Q: The target is precorrin-6Y C5,15-methyltransferase (decarboxylating)/precorrin-6A/cobalt-precorrin-6A reductase from Eubacterium pyruvativorans.

Target sequence: MKITVFSGTTEGRIVSCILAEEGHEVTVSVVSGYGRETQGTMPGIRVLTGPKLPGEVRRLLAGQDLLIDATHPYAAHITETLRQVTKELGIPYRRLLRPAGKLPEGLSEGMGEEAGEICFAGSAAEAAALLNGTEGNILLTTGSKELHAYRGIPRERLMVRVLPSGKALESCERENIPHRNIIAMQGPFREELNRALIHQFQIRWLVTKDGGSAGGFEEKIRAARSSGCGIIVIRRPEDRGLSMESILKEVRKGIE

Starting minibinder: MTVEEFAKIMKKYGPPPTVVVIYNLNGEPFLIFPPQSAIDDLKEFAKRKGYDVEIIQAEDVPDN

Here is the predicted structure of the unmutated complex.
């Protein structure tokens, strides 16, 4: 089959590699140089870099047998464009969901004040509200895009882990994060490194998204638990789609 | 935290990195552990802001 994958996730990279190994003609579209670097190269995969206008999407998808949308859940604009164009062209559209991260055994939902307790928040704003009135330093591992949600929290409490890019640093400066509180590193991070950062910055609260195993979620949870940190997990936005296994089974049966 | 302290943590618990330090106009550092592909972007950010840049290989930091 001729299959196009709009990627930006580890799952998109993995599914594209499996499909190419199974003999399909695979095209992968990524937006950024980081996505290109992460995707790498493989026989049977053509990689296209850069954002795509709707007209470019139409030309790319013309003659394709299947589109797999493996973009981030937060990339709603491109997802809507892909749904629209595939409908116009009459080609199958499949949304690939990331699996939720697994909690280590022995953890329970609670206020996060005891070892092994996790609080869930539906948004960065809810996470910030949960942190209001608490004490101690906070490690934000949710990136730079939602830093504005924490404006009610003293800047000295916020340690922010972001991508090592000018854009991420600009966002941190815009939100008045002290430069010494910025940890600009590319993941994934091993448990030992997370624990060292927690110790070095005297972190009492860790805030993370449930980014699945590929996002280092379990490593962050284990490090925080072993260090006595409170943990706040921001749950992913609701999304509809198929698991990688379901998509692969459908393709293997043949779209006939 | 100092550049040296952070680099020792990275060396001990992470892969050997290139460290980019960007000093703002008050001398406050960003401590950045970038992939090679991000270094030009970081230099451009620093140039646009008038910030100073220092690039350090973690292997050159003492193990103490």
């Amino acid at each position: 089959m001729k299959i196009t994958v709009f990627s930006g996730t580890t799952e998109g990279r993995i599914v594209s590699c499996i499909l190419a190994e199974e003999g399909h003609e695979v095209t992968v579209s990524v937006v950024s140089g980081y996505g290109r670097e992460t995707q790498g190269t493989m026989p049977g995969i053509r990689v296209l870099t850069g954002p795509k206008l709707p007209g470019e999407v139409r030309r790319l998808l013309a003659g394709q047998d299947l589109l797999i949308d493996a973009t981030h859940p937060y990339a709603a604009h491109i997802t809507e464009t892909l749904r629209q164009v595939t409908k116009e062209l009459g080609i199958p559209y499949r949304r690939l969901l990331r699996p939720a991260g697994k909690l280590p055994e022995g953890l329970s939902e609670g206020m996060g004040e005891e070892a092994g307790e996790i609080c869930f928040a539906g948004s960065a704003a809810e996470a910030a509200a949960l942190l209001n009135g608490t004490e101690g330093n906070i490690l934000l591992t949710t990136g730079s895009k939602e830093l504005h949600a924490y404006r009610g929290i003293p800047r000295e409490r916020l340690m922010v882990r972001v991508l090592p890019s000018g854009k991420a640093l600009e966002s941190c400066e815009r939100e008045n994060i002290p430069h010494r509180n910025i940890i600009a590193m590319q993941g994934p991070f091993r448990e030992e490194l997370n624990r060292a950062l927690i110790h070095q910055f005297q972190i009492r609260w860790l805030v993370t998204k449930d980014g699945g195993s590929a996002g280092g979620f379990e490593e962050k949870i284990r490090a925080a638990r072993s260090s006595g940190c409170g943990i706040i997990v921001i749950r992913r936005p609701e999304d509809r789609g198929l698991s990688m296994e379901s998509i692969l089974k459908e393709v293997r049966k043949g779209i006939e | 935290m100092t550049v040296e302290e952070f680099a020792k943590i990275m060396k001990k618990y992470g892969p050997p990195p290139t460290v980019v330090v960007i000093y703002n106009l008050n001398g406050e550092p960003f401590l950045i552990f970038p992939p090679q592909s991000a270094i030009d972007d970081l230099k451009e950010f620093a140039k646009r802001k008038g910030y100073d840049v220092e690039i350090i290989q973690a292997e050159d930091v003492p193990d103490n």

A: The structures and binding effects described here may be plausible, but all are computed rather than measured.

Q: What does F30I do to the binder?

A: It is predicted to improve binding, and the mutant becomes the incumbent, the design on which the next mutation is made. On the binder's second strand, F30 lies against target L169, E173, H179 and I182. Isoleucine keeps all but E173, so a smaller, branched hydrophobic side chain may fit this patch more comfortably.

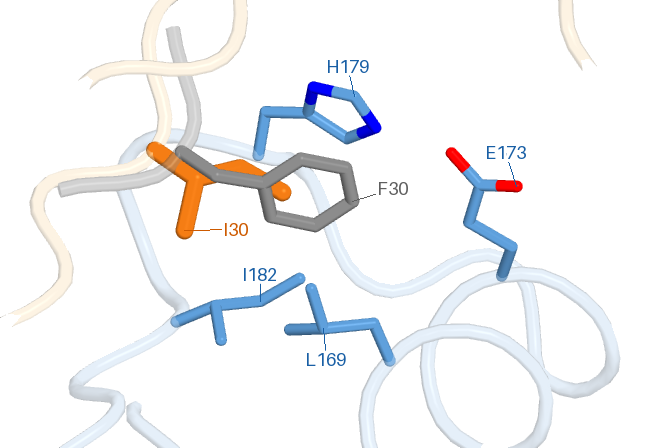
F30I beside target L169, E173, H179 and I182, with the old side chain gray, the new one orange and target residues blue. Here and below, any dashes link polar atoms that lie close in one sampled model; the text follows the consensus of the predictions, so the two can differ.

Q: And K49M, in the second helix?

A: This mutant underperforms in silico, so K49 stays. Lysine forms a salt bridge with target E173, whereas methionine only rests against it. Binder F45 also gains contact with E173, but that apparently cannot replace the charge pairing.

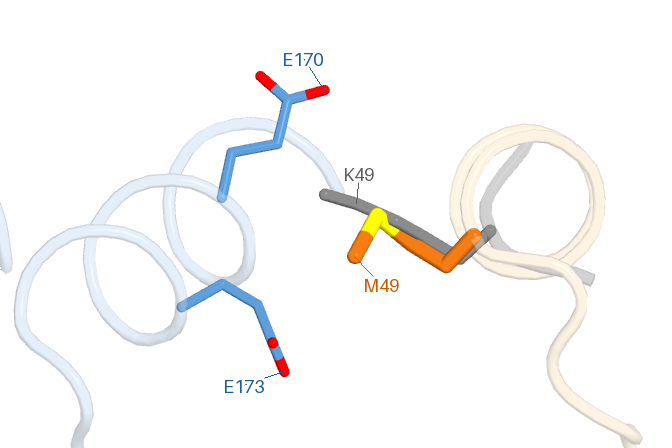
K49M with target E170 and E173.

Q: How does F45K fare?

A: It is a far poorer predicted binder and is dropped. From the second helix, F45 covers target G166, L169 and E170; with lysine, the binder cannot be placed reliably. Glycine leaves an open spot on a helix, which a broad ring probably covers better than a flexible, charged chain.

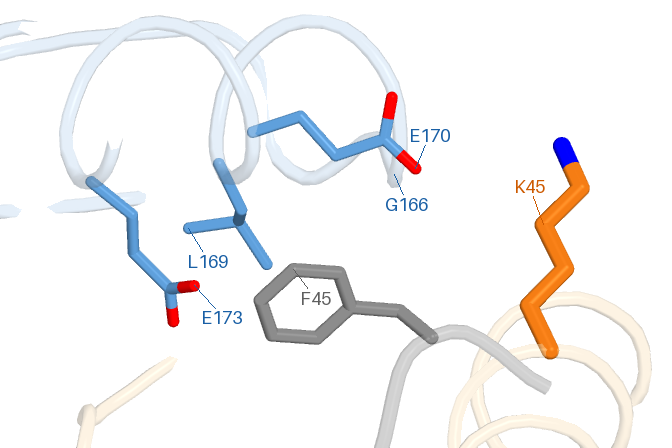
F45K with target G166, L169, E170 and E173.

Q: What about Y51L?

A: It is predicted to impair binding severely, and the incumbent stands. Y51, in the loop after the second helix, hydrogen-bonds to target E173 and leans on both E173 and H179. Leucine has neither hydroxyl nor ring, and the mutant's docking is uncertain, so either loss could matter.

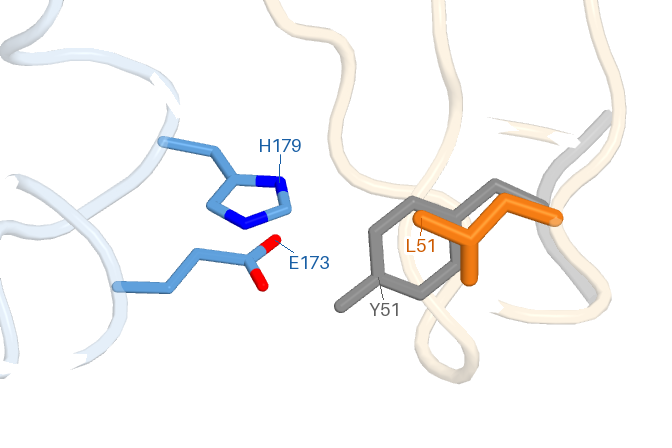
Y51L with target E173 and H179.

Q: What happens with R48V?

A: The mutant is inferior by the score and is set aside. R48 reaches from the second helix to form a salt bridge with target E170, while the short, neutral valine makes no lasting contact. As at binder position 49, positive charge seems to suit this acidic helix face.

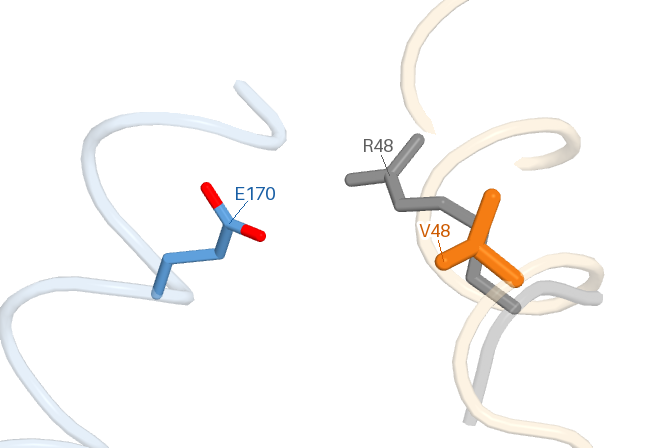
R48V with target E170.

Q: And F6K, in the first helix?

A: It underperforms in silico, so F6 remains. Neither the incumbent's phenylalanine nor the lysine touches the target consistently, and the mutant even adds a contact between binder S37 and target E37. The contacts do not explain the decline.

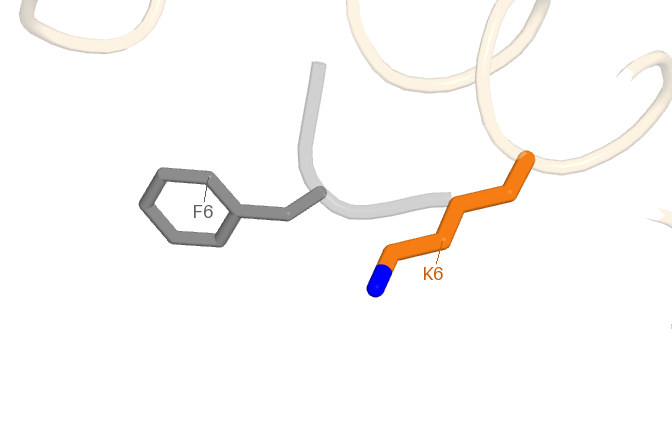
F6K, with the old binder laid onto the new pose and no target residue near enough to draw.

Q: How does D41L compare?

A: It is far inferior by the score and is not kept. In the second helix, D41 hydrogen-bonds to the backbone of target G166. A leucine side chain cannot do that, and no dependable binding arrangement emerges. Aspartate often caps the exposed amides at the start of a helix, and it may anchor the binder that way here.

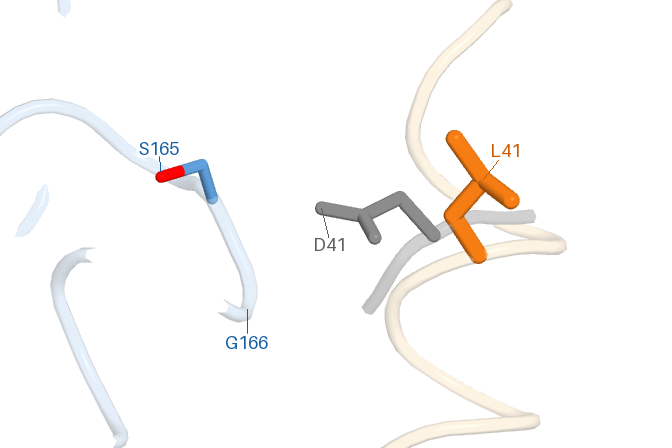
D41L with target S165 and G166.

Q: What does F33N do?

A: It is predicted to improve binding greatly, and joins F30I in the incumbent. Both residues, on the second strand, make a backbone hydrogen bond with target A184 and touch M185. The difference appears nearby, where binder L31 gains its own backbone hydrogen bond with A184. Removing the bulky ring may let the binder and target strands pair more closely.

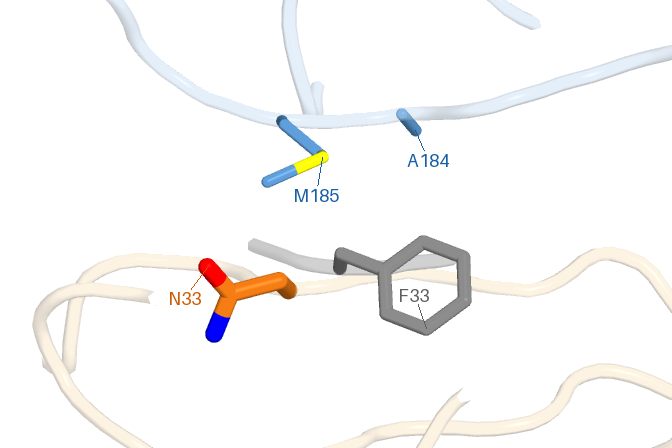
F33N with target A184 and M185, the old binder laid onto the new pose.

Q: What about Y13F?

A: Predicted binding is essentially unchanged, and Y13 stays. Either ring extends from the first helix onto target E192, L193 and A196, which suggests that the hydroxyl adds little.

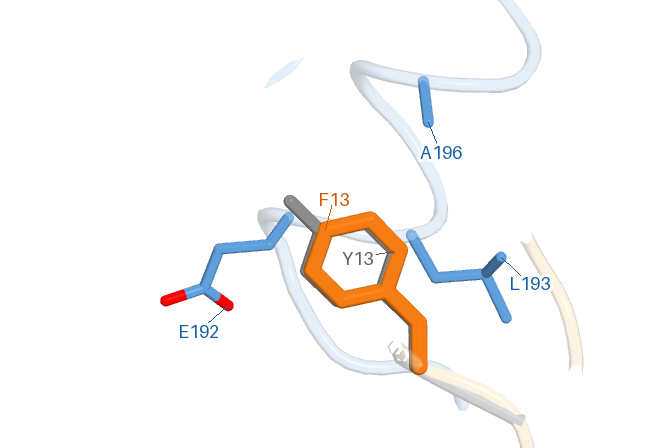
Y13F with target E192, L193 and A196.

Q: And L42W?

A: This mutant underperforms badly in silico, leaving the incumbent in place. L42, in the second helix, nestles against target loop residues P164 and S165. With tryptophan the binder's placement becomes doubtful, perhaps because the double ring is too large for the space.

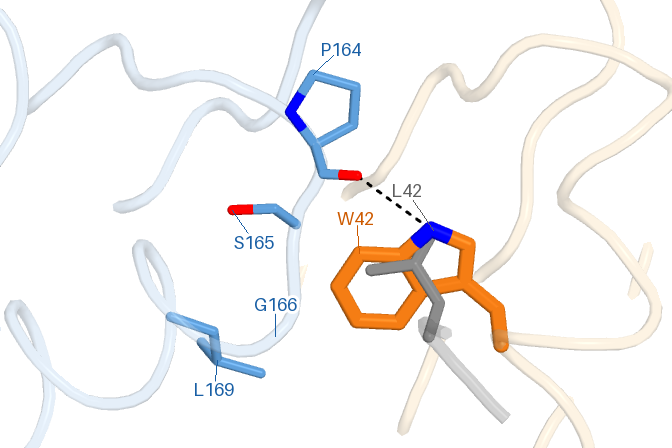
L42W with target P164, S165, G166 and L169.

Q: Back at binder position 51, how does Y51Q do?

A: It is a poorer predicted binder, so tyrosine is retained. Glutamine preserves the hydrogen bond to target E173 but loses the ring's packing against E173 and H179, while binder F45 picks up contact with E173. The setback is smaller than with leucine, suggesting that both the hydrogen bond and the ring contribute.

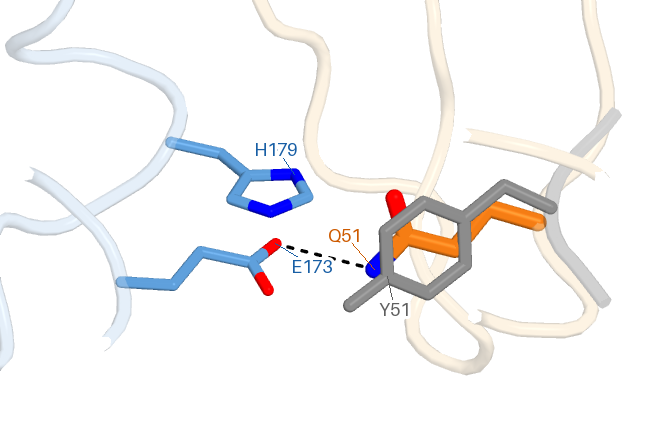
Y51Q with target E173 and H179.

Q: What is the effect of I32E?

A: It is predicted to impair binding sharply and is discarded. I32 sits on the second strand against target P164 and A184, and the glutamate mutant has no trustworthy modelled position. Burying a charge against those nonpolar residues would probably be costly.

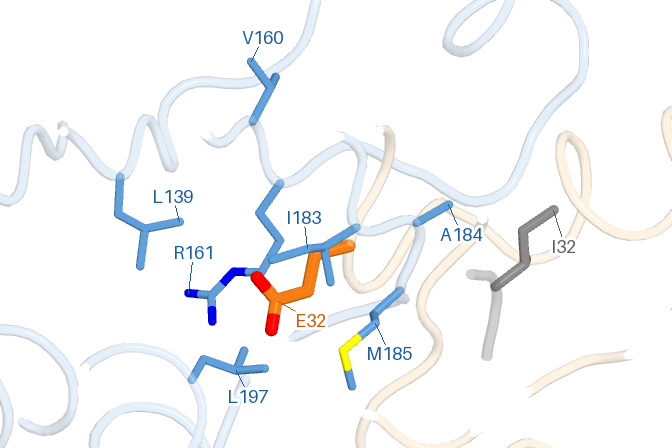
I32E laid onto the earlier design's pose, with target residues including V160, R161, I183, A184 and M185.

Q: And P29M, on the same strand?

A: By the score it is inferior, so P29 stays. Both residues only graze target H179 and R180, but the mutant loses the backbone hydrogen bond between binder L31 and target A184. Proline's rigidity may hold the strand in a shape suited to pairing.

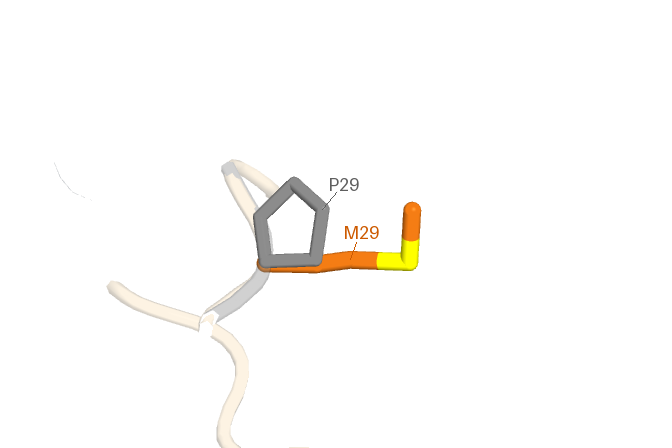
P29M, with no target residue near enough to draw.

Q: How does P16H turn out?

A: It outperforms the incumbent in silico and is carried forward. The proline in this binder loop has no persistent target contact, and histidine merely brushes target Q186. So faint a contact does not clearly account for the gain.

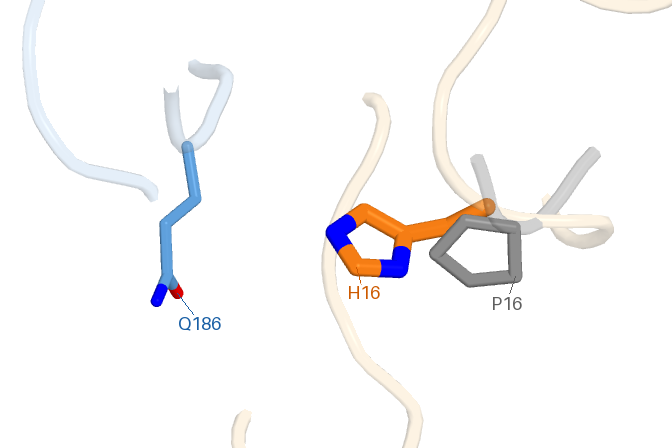
P16H with target Q186.

Q: What about its neighbor, with P15L?

A: The mutant is level with the incumbent by the score, and P15 is kept. Proline touches target M185, whereas leucine lies against G187 and F189. One packing contact seems to be traded for another of similar worth.

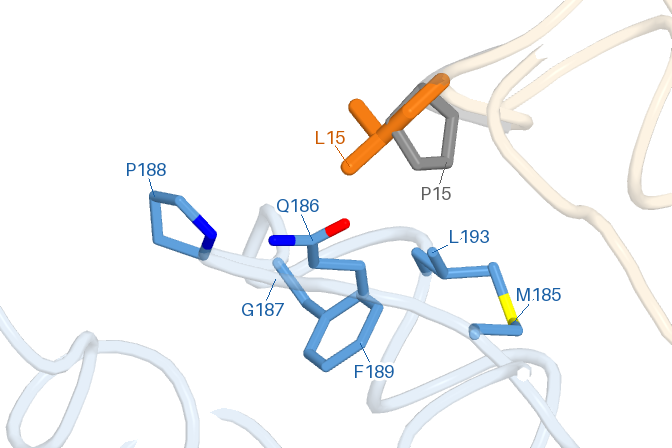
P15L with target M185, G187, F189 and nearby residues.

Q: And H16Y?

A: It is a comparable predicted binder, so H16 remains. Tyrosine skims target Q186 just as histidine does, and a new hydrogen bond from binder S37 to target E37 brings no evident benefit. The loop appears to accept either ring.

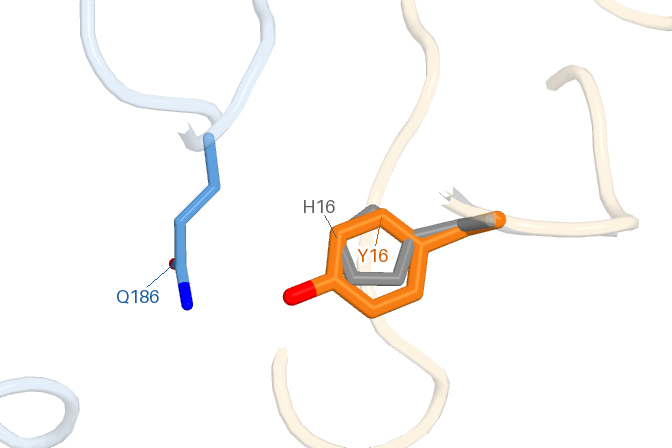
H16Y with target Q186.

Q: What does P35Y do?

A: It leaves predicted binding about the same and is not adopted. This loop proline contacts target Q186, and tyrosine reaches target Y34 and P164 as well. However, binder P29 loses a backbone hydrogen bond with target R180, and binder K49 loses a salt bridge with target E170. The gains and losses may cancel.

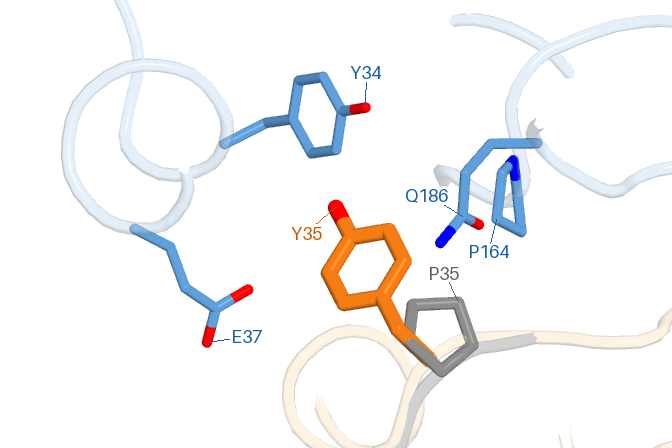
P35Y with target Y34, E37, P164 and Q186.

Q: How does N24S fare, on the first strand?

A: In silico it roughly matches the incumbent, which keeps N24. Both side chains touch target H179. The mutant loses the backbone bond from binder P29 to target R180 and the contact of binder I30 with target L169, apparently at little cost.

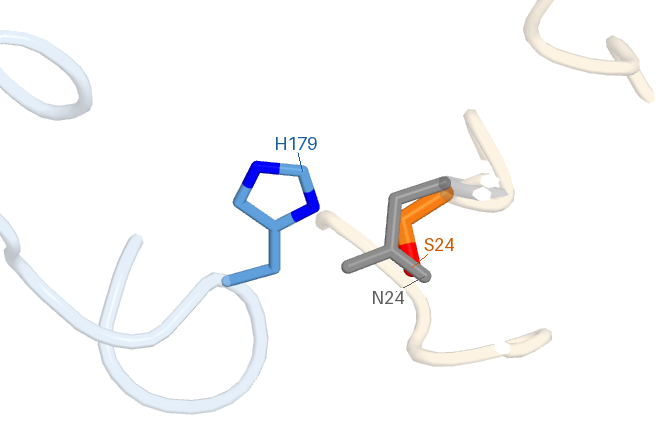
N24S with target H179.

Q: Which design is best overall?

A: The incumbent carrying F30I, F33N and P16H. It is a far better predicted binder than the starting design, and its interface is modelled with confidence.

Its sequence: MTVEEFAKIMKKYGPHPTVVVIYNLNGEPILINPPQSAIDDLKEFAKRKGYDVEIIQAEDVPDN

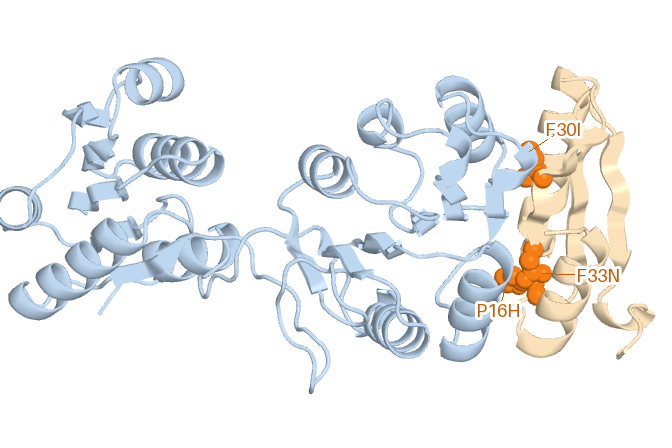
The final complex, with the target pale blue, the binder pale orange and the side chains of H16, I30 and N33 as orange spheres.

Q: What does this target want from a binder?

A: The predictions favor a central strand that pairs backbone to backbone with the target, through binder P29 to target R180 and binder L31 and N33 to target A184. Along that strand they prefer proline at 29, isoleucine at 30 and 32 for nonpolar packing, and asparagine over phenylalanine at 33.

Facing the target's P164 to E173 stretch, the binder does best with a hydrogen-bonding aspartate at 41, a moderately sized hydrophobic residue at 42 and an aromatic ring at 45. Positive charges at 48 and 49 complement target E170 and E173, and tyrosine at 51 supplies both a ring and a hydrogen bond. Elsewhere the binder has more latitude: either tested ring at 13 covers the target helix around L193, histidine or tyrosine suits 16, and positions 15, 24 and 35 tolerate the alternatives tried.

The predictions argue most strongly against glutamate at binder position 32, lysine at 45, tryptophan's bulk at 42 and leucine in place of the hydrogen-bonding residues at 41 and 51. Removing the charge at 48 or 49, or introducing methionine at 29 or lysine at 6, carries a smaller predicted cost.